Target, a PIN domain-containing protein from Rhodocyclales: MATYALPTPLPAGLPVVLDTNAVLSLWMFEDPALARLRAAIEGGAFTLFTRDDCLGELARVLAYSQFKQTPERQAEIAAAYRARCTLAPTCETPACELPACLDRDDQKFLELARDSGARALVTRDKLVLKLGRRPVIAARFAILSPERLQSLLAPQT

Starting design, an 84-residue minibinder: GLEEFEQAKRDAKVLLRYARRKKREAKRAGNRRREAYYDAARLKVKIFKNLFAGLPYSEELDPPIEFILEFADRAQRRDGLKRQ

Predicted structure:
Amino acid sequence: MATYALPTPLPAGLPVVLDTNAVLSLWMFEDPALARLRAAIEGGAFTLFTRDDCLGELARVLAYSQFKQTPERQAEIAAAYRARCTLAPTCETPACELPACLDRDDQKFLELARDSGARALVTRDKLVLKLGRRPVIAARFAILSPERLQSLLAPQT
Amino acid sequence: GLEEFEQAKRDAKVLLRYARRKKREAKRAGNRRREAYYDAARLKVKIFKNLFAGLPYSEELDPPIEFILEFADRAQRRDGLKRQ
Repeated sequence: MATYALPTPLPAGLPVVLDTNAVLSLWMFEDPALARLRAAIEGGAFTLFTRDDCLGELARVLAYSQFKQTPERQAEIAAAYRARCTLAPTCETPACELPACLDRDDQKFLELARDSGARALVTRDKLVLKLGRRPVIAARFAILSPERLQSLLAPQT
Repeated sequence: GLEEFEQAKRDAKVLLRYARRKKREAKRAGNRRREAYYDAARLKVKIFKNLFAGLPYSEELDPPIEFILEFADRAQRRDGLKRQ
């Protein structure tokens, strides 16, 4: 089944939703493999959307003791991400019914993509990636990895 | 160490489904404390699989590696989780 076809070249300000792991990869761990994507986002290539429950998950995950982030660094990452994002409005009448995620706590990212008008939801989660082929999602937005989104960036001139 | 990292990558492959199942069972039983434990474990395993497992080993990864290995040990002892 085909997924949503992102325009090539990617238009300026493409609306995008990042899942929590993508945010961590970009700004907590600063994964060198994603340096081009991070620079593009920081340079304003995309319009990032979020909502309060997604921000809440980010804050909770930043605080996990295994990540060894000081409270100051946690707040810095969360505040910088919030500043890059537009809050999506709460939608009482959703435009479509979405397939259920196996992990129900991931449902909020699908809802955010639907309700913000995002063209892309960025995740490495294979179960979520597979939902991008479902007709209701394929008609509305792509679900793709951060590496895949990076590969679609125009070559630097 | 590198051997522990490779073992944690193998364990994480089976732990995500395990943690999801244990979370559902705890929810059905009305056990809020156990549900919260497995929900956090689920997220930590997902982050390990989707972020850490793709990085070259370094000592900065030891805390999430140790979490995975300890969780797998506990799962094996409590529920007979099969490990590679």

The site on the target combined an acidic cluster (Asp103, Asp105, Asp106, Asp125) with a largely hydrophobic surface (Leu24, Phe29, Val61, Tyr64, Phe67) edged by Gln66 and Lys68. The binder's second helix spanned both, bringing Arg42 and Lys46 to the aspartates and Leu43, Ile47, Leu51 and Phe52 to the hydrophobic part. All structures and outcomes here are computational predictions, with no experiments behind them.

The first design carried K46E, in helix 2, and was computed to be strongly unfavorable relative to the starting sequence, which remained the incumbent. Lys46 had formed salt bridges with target Asp103, Asp106 and Asp125. With glutamate there, the binder could not be placed reliably on the target, most likely because a carboxylate would be repelled by those aspartates.

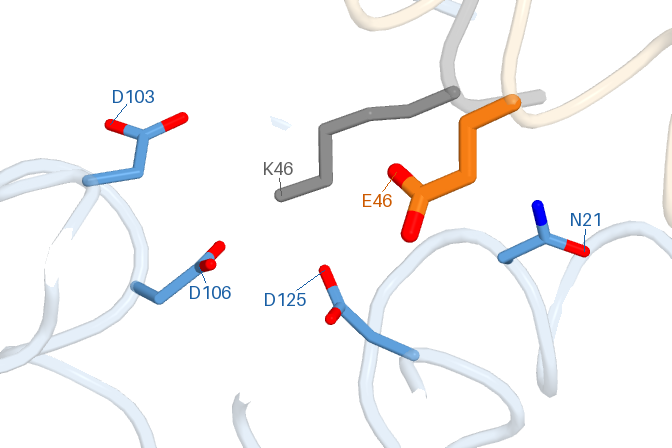
K46E beside target Asp103, Asp106 and Asp125, with the old side chain in gray, the new one in orange and target residues in blue. Dashes in these pictures mark polar contacts in a single prediction; only those that persist from model to model count as bonds in the text.

F52E, further along the same helix, came out as unfavorable. The binder's phenylalanine had rested against target Phe29 and Phe67, whereas glutamate found no lasting partner, and neighboring Leu51 lost touch with target Leu24. A charge was probably a poor match for this aromatic patch.

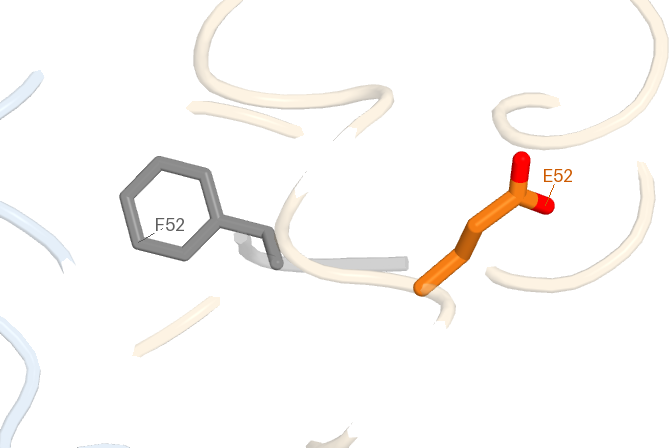
F52E, with the old binder overlaid on the new pose and no target residue near enough to draw.

In helix 3, P64L was computed to be strongly favorable. Proline had only grazed target Gln66, while leucine reached target Phe67. Helix 2 also adjusted: binder Ala40 met target Tyr64, binder Arg42 formed a salt bridge with target Glu57, and binder Lys44 hydrogen-bonded to target Gln66, although some other contacts were lost. Extra hydrophobic burial and a more regular helix could both have contributed. This design became the incumbent.

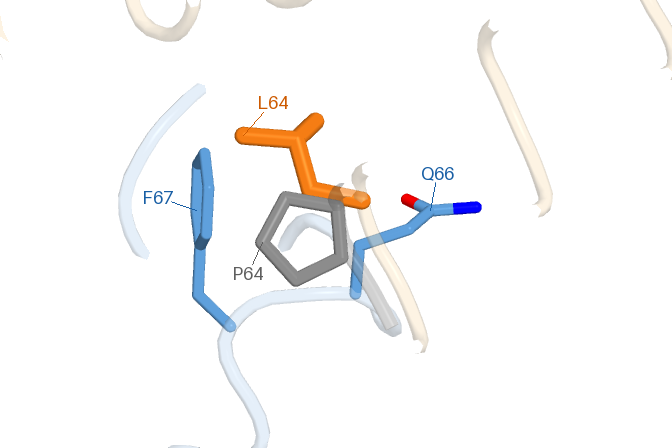
P64L next to target Gln66 and Phe67.

Adding L43F in helix 2 was unfavorable in the calculation. The ring kept leucine's contacts with target Glu57, Val61 and Tyr64 and extended to Thr20 and Asn21. However, binder Leu64 came away from target Phe67, and binder Arg42 lost its bridge to Glu57, suggesting that the extra bulk disturbed the fit elsewhere.

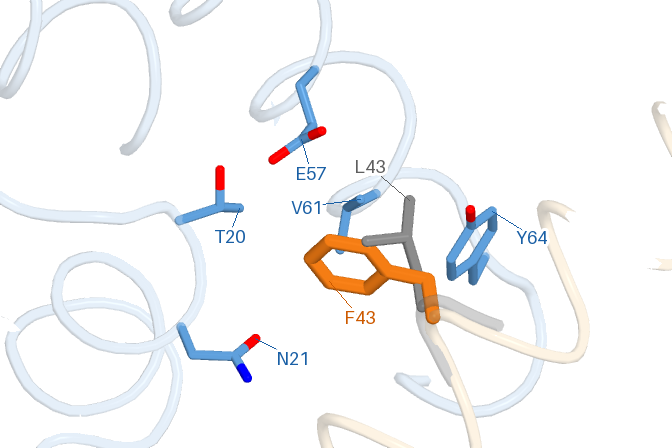
L43F among target Thr20, Asn21, Glu57, Val61 and Tyr64.

D39M, a turn earlier in that helix, was computed to be unfavorable. Asp39 sat near the like charge of target Asp105, but in the incumbent it also formed a salt bridge with target Arg60. Methionine gave up that bridge and hardly reached Asp105, so the lost attraction may have outweighed any relief from repulsion.

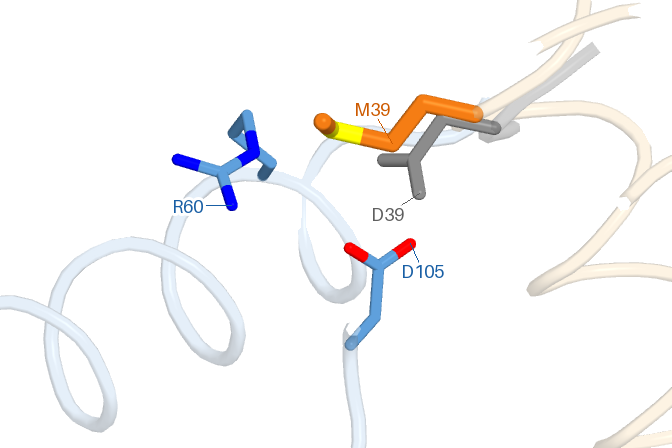
D39M with target Arg60 and Asp105.

For I47M, in helix 2, the computed effect was strongly unfavorable. Isoleucine had nestled against target Leu24, Phe29 and Phe67. Methionine kept Leu24 and Phe67 but exchanged Phe29 for Asn21 and Val61, and the bridge from binder Arg42 to target Glu57 disappeared. A compact, branched side chain may have filled this spot better than a long, flexible one.

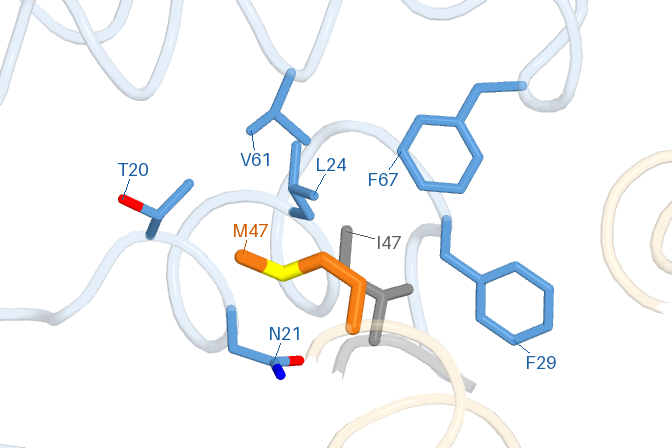
I47M surrounded by target Asn21, Leu24, Phe29, Val61 and Phe67.

The next design, L64I, was computed to be neutral, so leucine stayed. Isoleucine preserved the contact with target Phe67 and added Gln66, with mixed gains and losses along helix 2. Either aliphatic side chain seemed able to serve here.

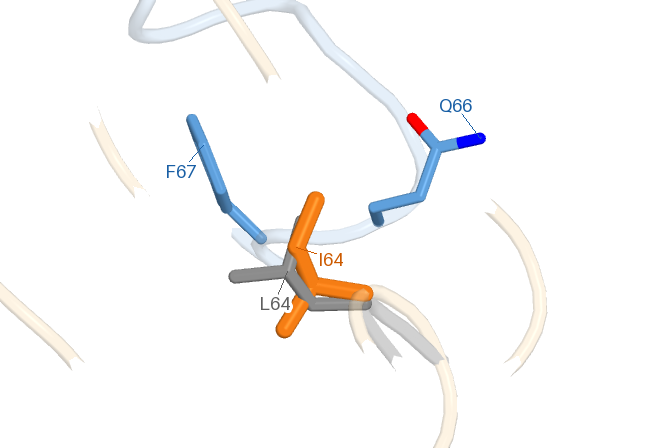
L64I beside target Gln66 and Phe67.

N50K, in helix 2, registered as unfavorable. Asparagine had only brushed target Asn21, Arg124 and Asp125, and lysine lay against Asp125 without forming a salt bridge. These contacts did not explain the penalty.

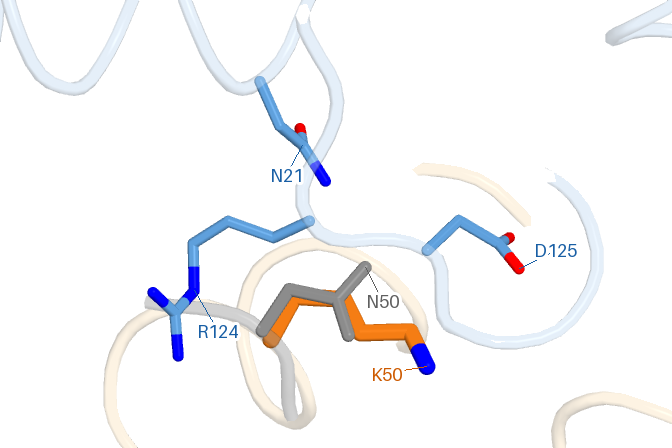
N50K near target Asn21, Arg124 and Asp125.

P63F, in helix 3, was computed to be strongly unfavorable. Both residues contacted target Gln66 and Lys68, so the larger ring gained no new partner, while binder Arg42 lost its bridge to target Glu57. Proline's small size or backbone geometry may have suited this polar edge, though the contacts alone did not account for so large an effect.

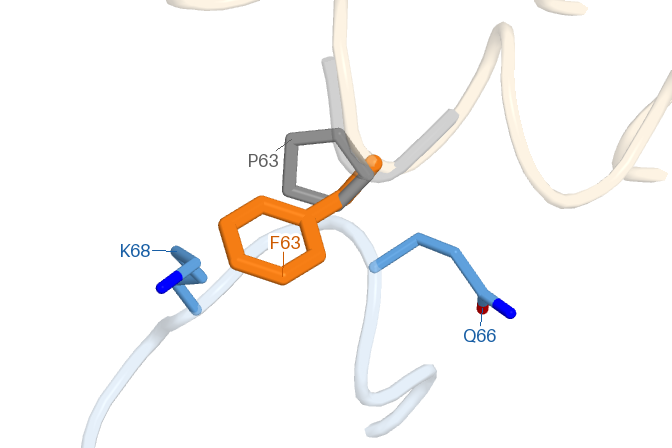
P63F alongside target Gln66 and Lys68.

With A40I, in helix 2, the prediction was strongly unfavorable. Isoleucine touched target Tyr64 as alanine had, but binder Arg42, Leu64 and Phe67 lost their respective contacts with target Glu57, Phe67 and Gln66. The larger side chain plausibly acted as a wedge where the two proteins needed to sit close.

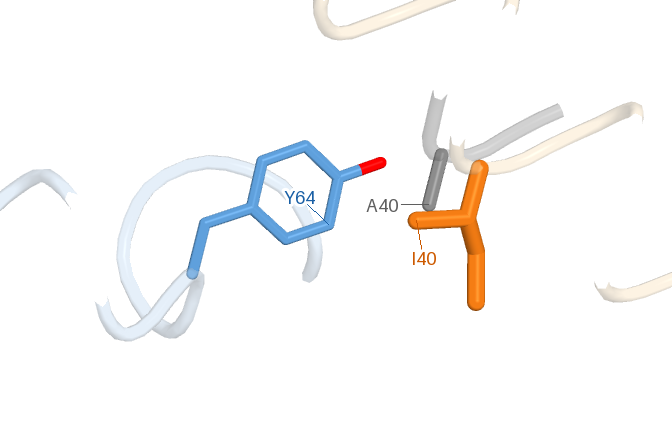
A40I next to target Tyr64.

F52L was computed to be favorable and joined P64L in the incumbent. Phenylalanine had been touching target Phe29, yet leucine made no persistent contact with the target. Elsewhere, binder Lys46 gained packing against target Asp103 and a salt bridge with Asp105, and binder Ile47 reached target Thr20. The losses included the bridges from binder Lys23 and Asp39 to target Asp105 and Arg60, respectively.

The benefit may therefore have been indirect, through a reseating of helix 2. Removing the ring was unlikely to be the whole story, since glutamate had been unfavorable here, albeit before P64L. Staying nonpolar probably mattered too.

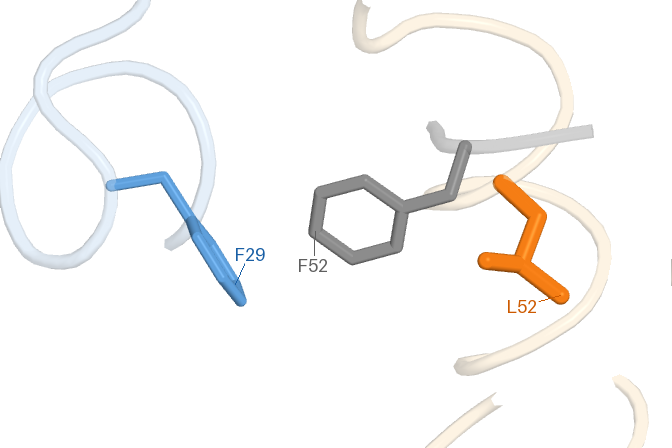
F52L with target Phe29.

N50K was then tried on the new incumbent, where it was computed to make essentially no difference and was not kept. Lysine turned asparagine's glancing approaches to target Asn21 and Asp125 into packing contacts, again without a salt bridge. Its effect thus appeared to depend on the background, but in neither case did it help.

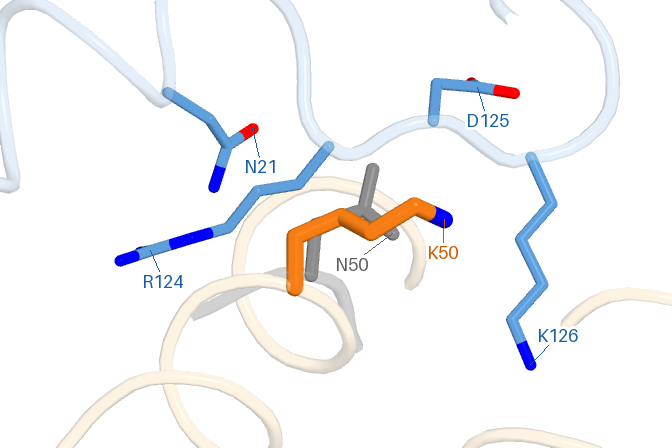
N50K among target Asn21, Arg124, Asp125 and Lys126.

E60M, in helix 3, came out as neutral, leaving the incumbent in place. Glutamate and methionine both leaned on target Phe29, and a new hydrogen bond from binder Asn50 to target Asp125 brought no net gain. The aliphatic part of glutamate may already have supplied the useful packing.

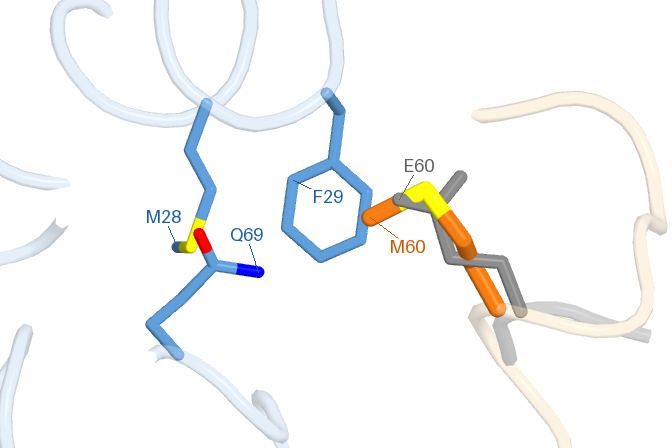
E60M near target Met28, Phe29 and Gln69.

The substitution F67H, in the binder's third helix, had no appreciable computed effect and was not carried forward. Histidine retained phenylalanine's packing against target Gln66 and added a hydrogen bond to it. That bond perhaps did little more than replace one with water.

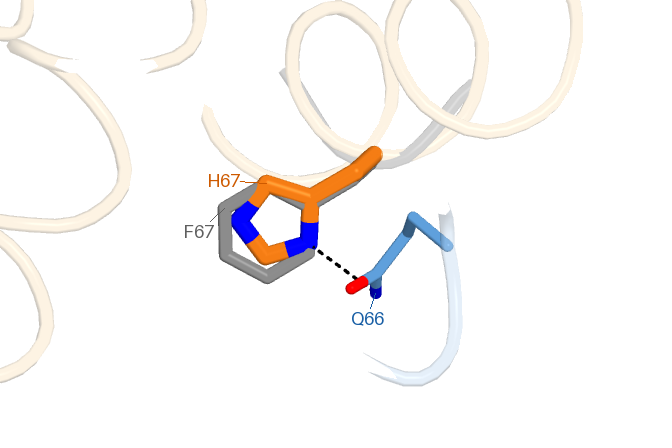
Binder F67H beside target Gln66.

Back in helix 2, K44Q was computed to be neutral, and lysine was retained. Both side chains lay against target Tyr64 and hydrogen-bonded to Gln66, which suggested that reach and a polar tip counted for more here than charge.

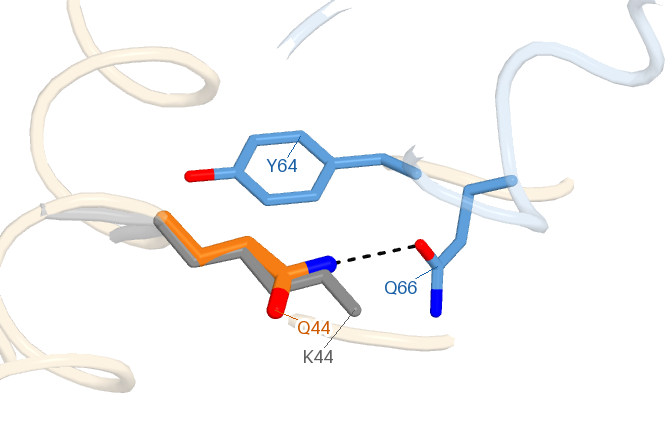
K44Q with target Tyr64 and Gln66.

The best design overall was P64L/F52L, computed to be strongly favorable relative to the start, with a confidently predicted interface: GLEEFEQAKRDAKVLLRYARRKKREAKRAGNRRREAYYDAARLKVKIFKNLLAGLPYSEELDPLIEFILEFADRAQRRDGLKRQ

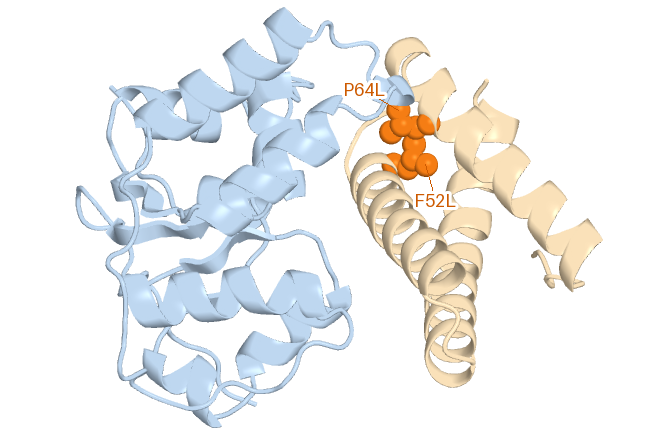
The final complex, with the target in pale blue, the binder in pale orange and the P64L/F52L side chains as orange spheres.

Against this target, the predictions favored a binder that met the acidic cluster with positive charge, from Lys46 supported by Arg20 and Arg42. On the hydrophobic surface they favored branched aliphatic side chains, namely binder Leu43, Ile47 and leucine or isoleucine at 64, with Phe48, Leu51, Leu55 and Leu61 adding further packing. They also preferred a small alanine at binder position 40, proline at 63, aspartate at 39 and leucine at 52, while positions 44, 60 and 67 tolerated the one alternative tried at each. The things to avoid, on these predictions, were glutamate at 46 or 52, extra bulk at 40, 43 or 63, and methionine at 39 or 47, while lysine at 50 offered no gain.